A glycine, set in an acidic loop between a glutamate and an asparagine, marks the site on this DUF3768 domain-containing protein from Hyphomicrobiales. Having no side chain, it lets a binder come right up to the backbone. The binder here is a nanobody. All structures and all gains or losses in binding are computed, and none has been checked by experiment.

Target sequence: MSNDPAIVAKIRELNDQLRTTATGGKIVIVGALSGQPLSEHAAALSHVRRFDKFDEGNDPYGEHDFGAFEIDGQRYHWKIDYFALDEMSGSEHPEDPNVTVRVLSIYYAEDQ

Starting nanobody: EVQLVESGGGLVQAGGSLRLSCVASGITRRMGRSAWYRQPPGNERDWVATIFDGFIRYADSVKGRFTVSRDNAKNTLYLQMNSLEPEDTATYYCWDPHDMIWGQGTLVTVSS

This is the structural model for those sequences.
């Protein structure tokens, strides 16, 4: 977590880019959702791309790194994690894409 | 299913203190983000505070007067409110962004 507004803004920009354009990182579907039909995967991806419900109650640090949504009564999460290039530890500089592997995961809320 | 129940509201004189509780039931996942909001009479709900990963952010209007804590063993979120002012009069709600649910609210009235 950074208290520098410029660093937070850069992290948010990179996270929004990955979420809305599928570029700048990896998008993975995990947990029980991964075994569902491709039509359900497509619907979940569409909701993640369109997600805009960020506020202080779910995004207190302003990074746009988490959201929850619902389709037909089923609850989903998406989240973004920042790994070092070896993908075995956390990135020390999430604002720097040259040293960060950014991964967006989508899964059922109960699989968290 | 997940339910949130707030308690601890009541009538208090300016300068007084109250402690609110929000008990979450039906949770099968690890507790994540939790938030307090409040709705003054005739106004919109306003964000009060959010706790995530042991870090807490407060709205400027309550910083230094309110303290959030959580007991993970009891799935209970607390809001300790000190130095209450008439402007703190509101229905207080807890919010779980992971399951996208609100509690029913508890009324706090601060008389001058």
């Amino acid at each position: 977590m950074s208290n520098d507004p410029a660093i937070v803004a850069k992290i948010r920009e990179l996270n929004d880019q990955l979420r809305t354009t599928a570029t700048g990182g990896k998008i993975v579907i995990v947990g029980a959702l991964s075994g569902q039909p491709l039509s359900e995967h497509a619907a979940a991806l569409s909701h993640v791309r369109r997600f805009d419900k960020f506020d202080e109650g779910n995004d207190p640090y302003g990074e746009h790194d988490f959201g929850a949504f619902e389709i037909d009564g089923q609850r989903y999460h998406w989240k973004i994690d920042y790994f070092a290039l070896d993908e075995m530890s956390g990135s020390e500089h999430p604002e720097d894409p040259n040293v960060t592997v950014r991964v967006l995961s989508i899964y059922y809320a109960e699989d968290q | 299913e997940v339910q949130l129940v707030e308690s601890g509201g009541g009538l208090v004189q300016a300068g007084g203190s109250l402690r609110l509780s929000c008990v979450a039931s039906g949770i099968t996942r690890r507790m994540g983000r939790s938030a307090w909001y409040r709705q003054p009479p005739g106004n919109e709900r306003d964000w009060v505070a959010t706790i995530f990963d042991g870090f807490i952010r407060y709205a400027d209007s309550v910083k230094g007067r309110f303290t959030v804590s959580r007991d993970n063993a009891k799935n209970t979120l607390y809001l300790q409110m000190n130095s209450l002012e008439p402007e703190d009069t509101a229905t207080y709600y807890c919010w779980d962004p992971h399951d996208m649910i609100w509690g029913q609210g508890t009324l706090v009235t601060v008389s001058s």

Numbering is sequential along each chain, not by an antibody scheme, and mutations are always in the nanobody. The glycine is target G57, in a loop running from D55 to Y61, and the site extends to strands carrying F66, A68, F69, R75 and H77. The nanobody meets the loop with its framework and CDR2, and the strands largely with CDR3. The starting design is the first lead.

R29D/R33H/R57Y is a far poorer predicted binder than the start. In CDR1, R29 grazed target A109 and Q112, and R33 formed a salt bridge with target D65. In CDR2, R57 hydrogen-bonded to the backbone of target P60. Removing three positive charges may suit this acidic site badly, but the variant has no reliable pose to inspect.

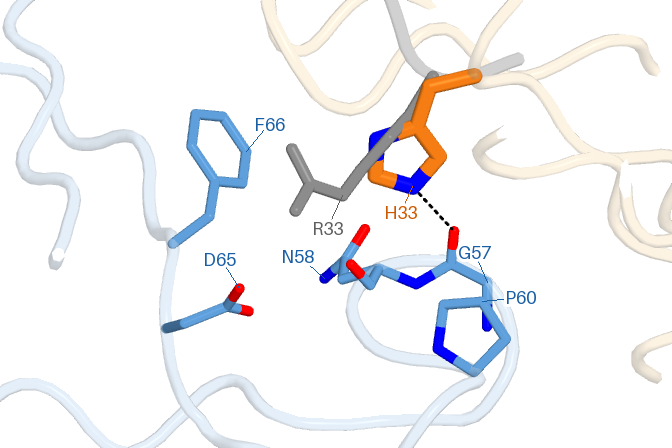
R33H beside target N58, D65 and F66, with the old side chain gray, the new one orange and the target blue. Here and below, any dashes link polar atoms that lie close in one sampled model; the discussion ignores those that don't recur across predictions.

R33K/F52Y/H98Q also underperforms badly in silico. Binder F52 in CDR2 lay against target Y61, while H98 in CDR3 rested on target F66 and H77. The mutations are fairly conservative, and with no dependable placement the contacts leave the loss unexplained.

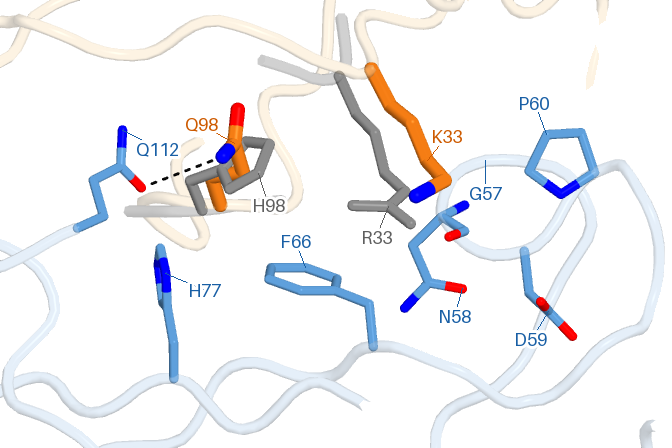
R33K and H98Q near target N58, F66, H77 and Q112.

By the model, T50R/I56F/D99G is much less likely to bind. Binder T50 hydrogen-bonded to the backbone of target E56, whereas I56 and D99 only brushed target Y61 and R75. The new pose is uncertain, but arginine may be too long for threonine's place beside the loop.

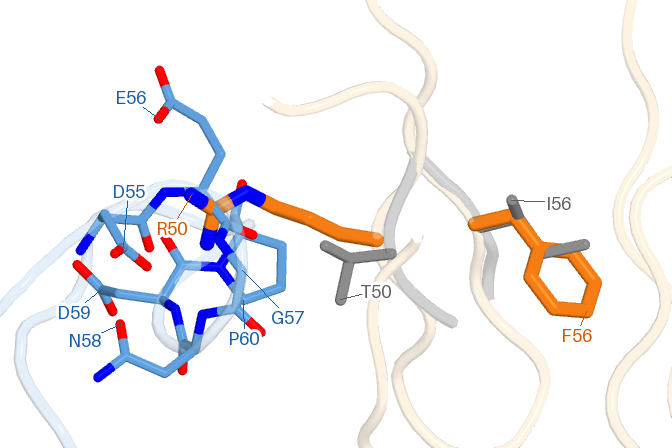
T50R and I56F laid onto the earlier pose, by target E56, G57 and P60.

F55K/R57V/H98M is a poorer predicted binder than the current lead. Binder F55 in CDR2 leaned on target M1, and its ring gives way to a charged chain. Valine also lacks the side-chain donor with which R57 could reach the target's P60 backbone. Either could matter, and no convincing complex emerges.

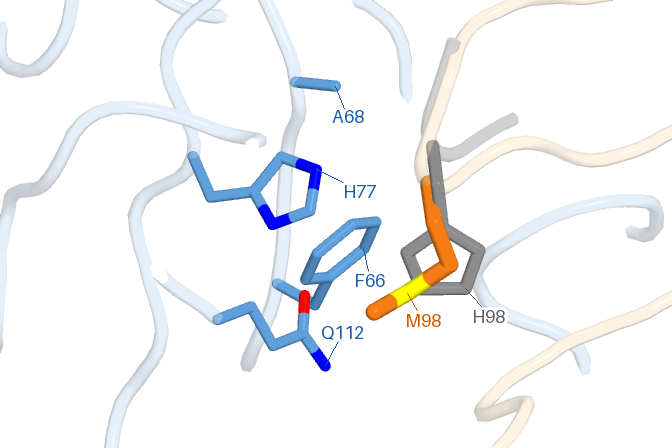
H98M among target F66, A68, H77 and Q112.

R29Y/R33K/F52L falls far behind in silico and cannot be placed with confidence. Lysine keeps the charge of binder R33, but leucine removes the flat ring that F52 offered to target Y61, a possible cost.

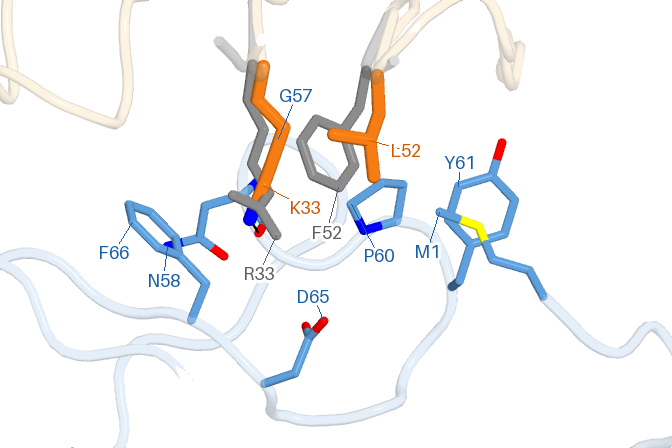
R33K and F52L near target Y61, D65 and F66.

Predicted binding drops steeply with T50S/R57H/M100G. Binder M100 in CDR3 covered target A68, F69 and E70, which glycine cannot do, and histidine has less reach than R57 toward target P60. These remain inferences, since the pose is unresolved.

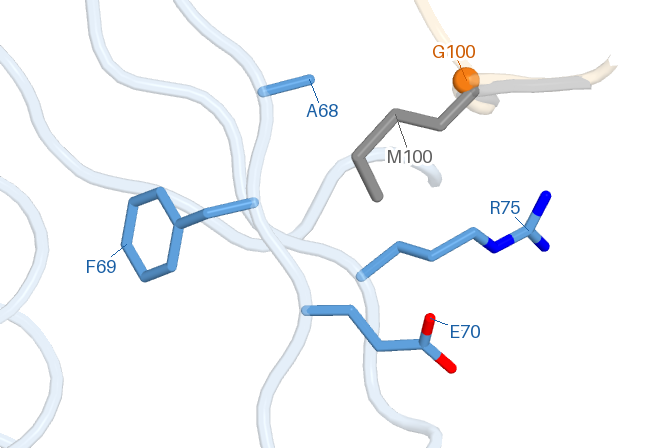
M100G laid onto the earlier pose, opposite target A68, F69 and E70.

R33F/R57K/D99E is likewise a much poorer predicted binder. Two mutations preserve charge, while the third puts a hydrophobic ring where binder R33 paired with target D65. That mismatch is a plausible cause, although there is no trustworthy structure to support it.

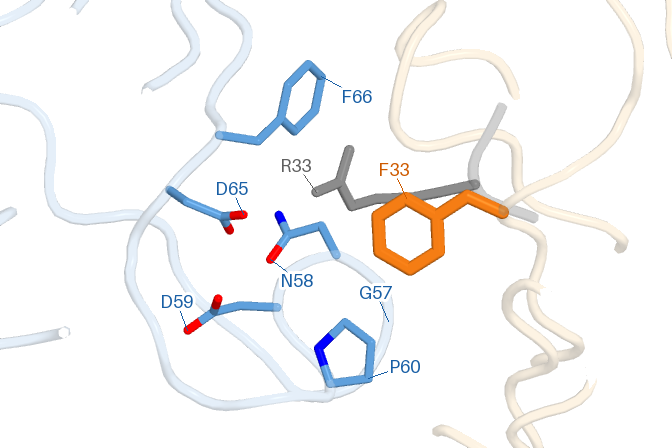
R33F facing target N58, D65 and F66.

The model makes I56T/R57K/H98P far less likely to bind and finds no settled pose. Binder H98 made a backbone hydrogen bond with target H77. Proline has no amide hydrogen and restricts the chain, so it may disrupt that pairing.

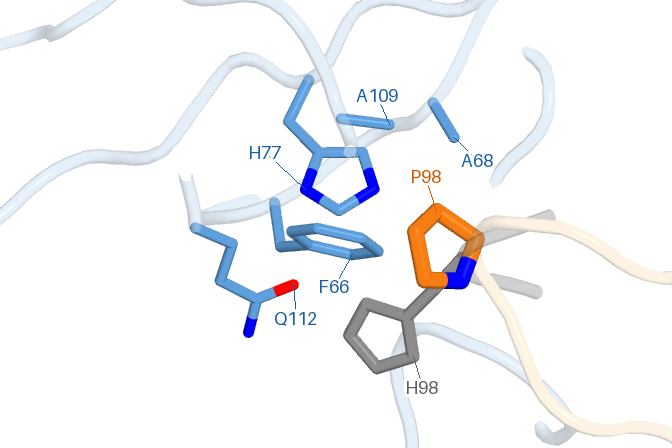
H98P laid onto the earlier pose, near target F66 and H77.

F52L/P97H/H98N underperforms by a wide margin in silico. It again removes the ring facing target Y61, enlarges binder P97, which sat against target N58, and shrinks its neighbour over target F66. With the placement in doubt, these effects cannot be separated.

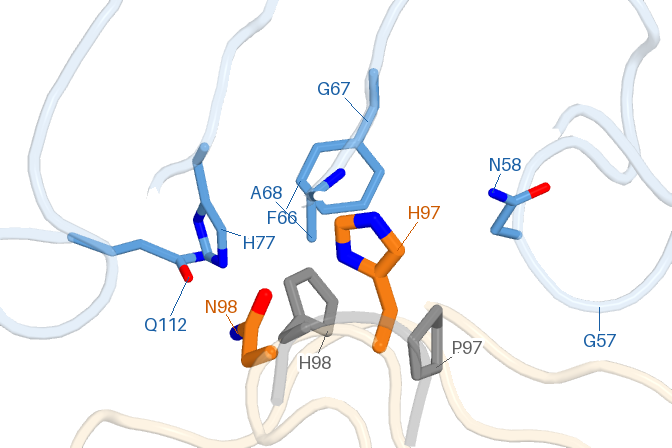
P97H and H98N laid onto the earlier pose, beside target N58, F66 and H77.

T50S/F52Y/R57K is a better predicted binder and becomes the current lead. Binder S50 keeps the hydrogen bond to the target's E56 backbone. Y52 still lies on target Y61, now also meets M1, and adds a hydrogen bond to D65, as its new hydroxyl allows. K57 retains the bond to the target's P60 backbone and gains a salt bridge with E56, though it leaves Y61. Elsewhere, binder W95 gains a hydrogen bond to target N58, while R33 stops packing there. Better pairing with the target's carboxylates may explain the gain, but each mutation has also appeared in a losing variant, so the credit belongs to the set.

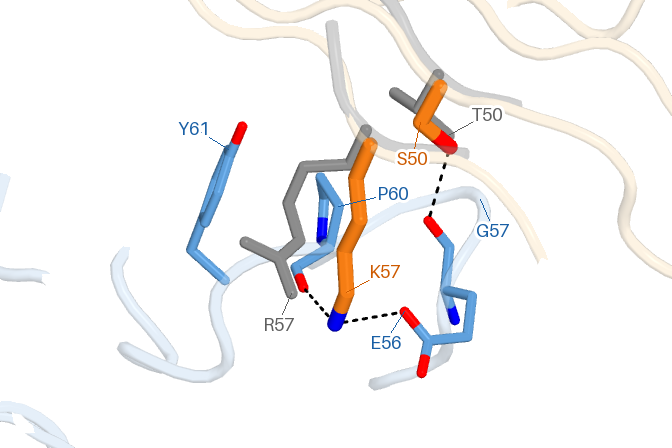
T50S and R57K against target E56, G57, P60 and Y61.

Built on this lead, G32D/F55G/H98Q underperforms in silico. Binder D32 in CDR1 just reaches target Q112, where glycine had no lasting contact. Q98 preserves the histidine's contacts and adds a hydrogen bond to target Q112. G55, however, gives up the ring that lay on target M1 and Y61, the likeliest source of the loss.

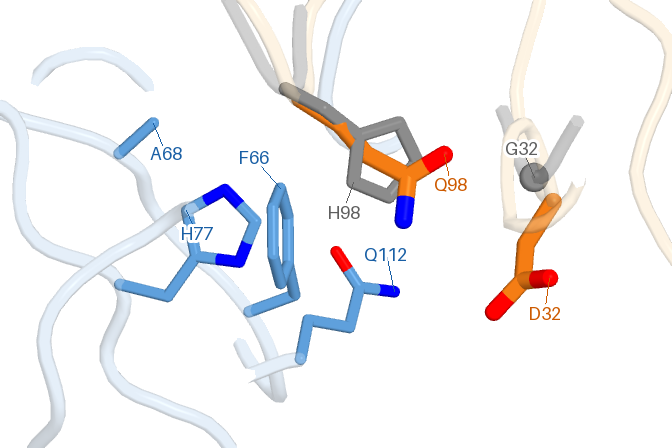
H98Q and G32D near target F66, H77 and Q112.

R33K/H98Q/M100I outperforms the current lead in silico and replaces it. Binder K33 stays on target F66 but loses the salt bridge with D65, so that pair is evidently dispensable here. Q98 again bonds to target Q112, and I100 covers target A68 and F69 while releasing R75. Binder Y52 gains packing on target P60 and D65, and K57 on Y61. The added hydrogen bond and closer CDR2 fit may outweigh the lost contacts. R33K and H98Q fared badly together on the starting design, which suggests that their value depends on the surrounding residues.

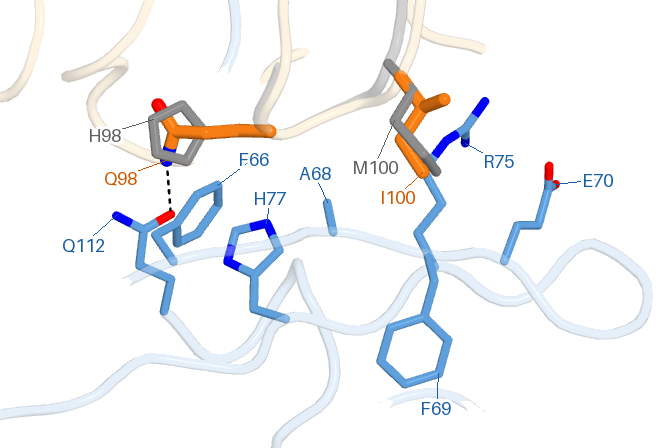
H98Q and M100I along target F66, A68, F69, H77 and Q112.

F55G/P97V/D99E is far less likely to bind, by the model, and yields no reliable pose. Binder P97 touched target N58, and D99 bonded to target R75 through its backbone, which glutamate could also do. Stripping the F55 ring from target M1 and Y61 is again a suspect.

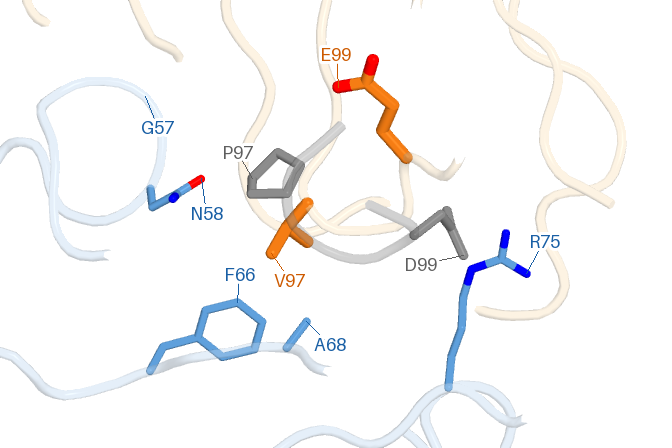
P97V and D99E laid onto the earlier pose, near target N58, F66 and R75.

R29S/F55G/P97V is a much poorer predicted binder too. Besides removing the same ring, it shortens binder R29, which in the current lead rests on target A109 and Q112 and hydrogen-bonds to the latter. Serine probably cannot span that distance, though the pose is too uncertain to tell.

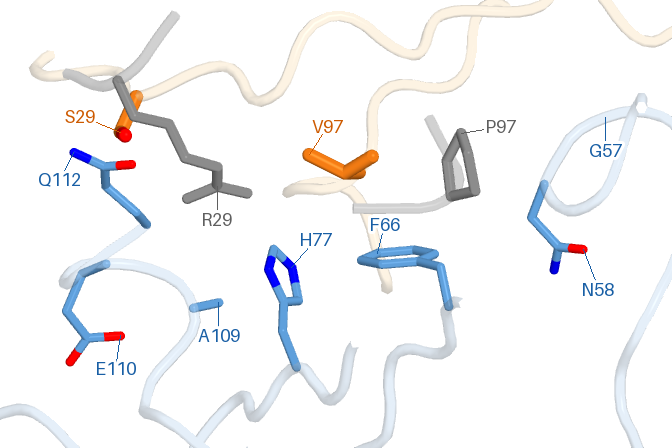
P97V and R29S with target N58, F66, A109 and Q112.

In silico, R30E/S50R/Q98M underperforms severely, without a credible pose. Binder R30 in CDR1 only skimmed target Q112. Arginine may again crowd the target's E56 backbone, where S50 fitted, and methionine lacks the amide with which Q98 could bond to target Q112.

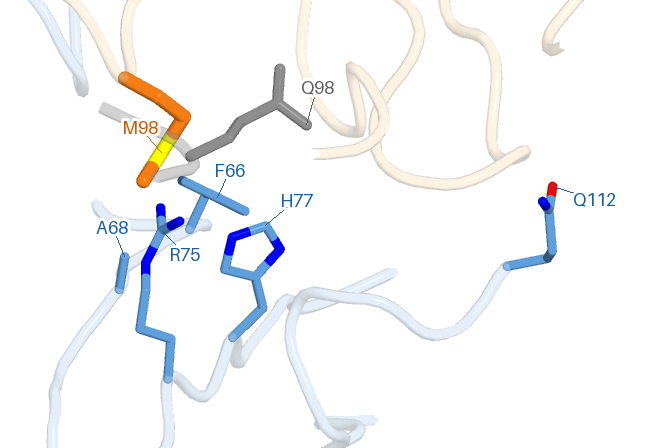
Q98M near target F66, H77 and Q112.

G32D/P97V/D99E is more likely to bind, by the model, and takes over as the current lead. Binder V97 keeps the contact with target N58 and extends to F66, a suitable partner for its branched hydrocarbon. E99 retains the backbone bond to target R75, and D32 makes no lasting contact. Binder A35 settles on target G57 as W95 leaves it, and Y52 and K57 lose their packing on target D65 and Y61, respectively. The same CDR3 pair did far worse alongside F55G, which supports keeping that ring, although G32D could help in ways the contacts do not show.

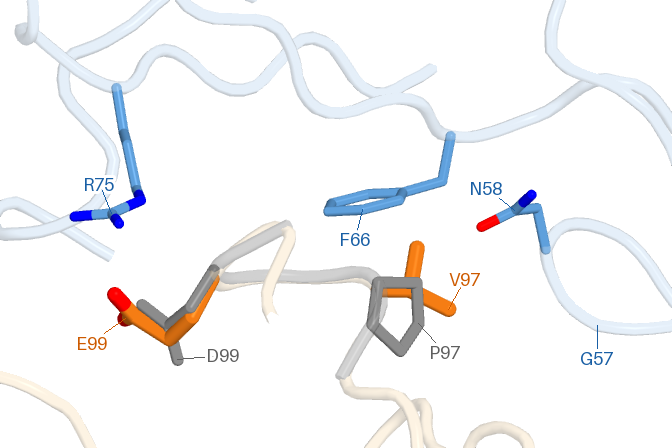
P97V and D99E beside target N58, F66 and R75.

Y52S/F55Y/I100V is a far poorer predicted binder than the current lead. The pose shifts, and none of the three new residues holds a steady contact. Binder Y52 had engaged target P60, Y61 and D65, F55 had covered M1 and Y61, and I100 had covered A68 and F69. Hydrogen bonds from binder Y37, W47 and I56 to the target loop also vanish. Shrinking two contact residues at once may leave too little to anchor the nanobody.

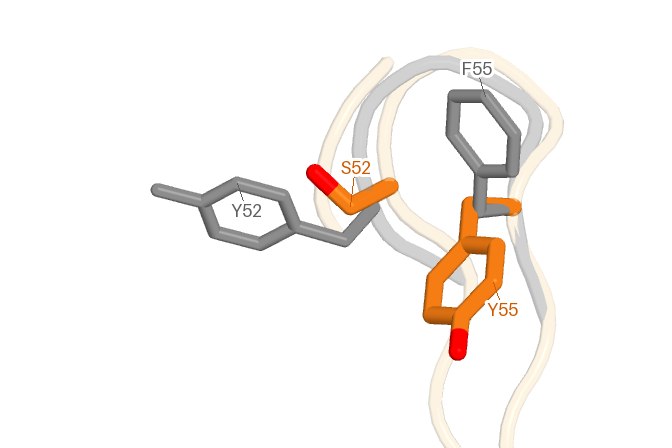
Y52S and F55Y, with the old binder laid onto the new pose and no target residue close enough to draw.

The best design therefore combines T50S/F52Y/R57K, R33K/H98Q/M100I and G32D/P97V/D99E. It is a far better predicted binder than the start, and its interface is modelled with confidence.

Final nanobody: EVQLVESGGGLVQAGGSLRLSCVASGITRRMDKSAWYRQPPGNERDWVASIYDGFIKYADSVKGRFTVSRDNAKNTLYLQMNSLEPEDTATYYCWDVQEIIWGQGTLVTVSS

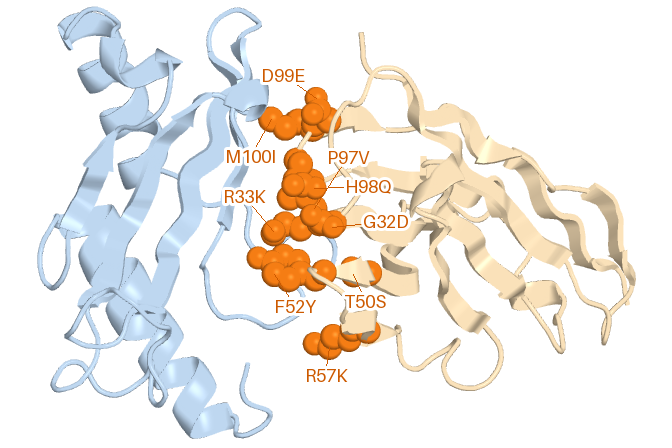
The whole final complex, with the target pale blue, the binder pale orange and side chains that differ from the start as orange spheres.

The predictions favor a binder that hydrogen-bonds to the target loop from E56 to Y61, here through Y37, W47, S50, I56, K57 and W95. Position 50 suits a small hydroxyl, and position 57 a long, positive donor. Target P60, Y61 and M1 are best met by aromatic rings, with tyrosine at binder 52 also reaching target D65 and phenylalanine kept at 55. Around target F66, A68 and F69, the favored binder residues are lysine at 33, branched hydrophobes at 97 and 100, and glutamine at 98, which shares target Q112 with R29. Backbone bonds from binder 98 and 99 to target H77 and R75 complete the interface. The predictions argue against arginine at 50, loss of either CDR2 ring, proline at 98 and glycine at 100. Because every variant carries three mutations, these preferences hold most firmly as combinations.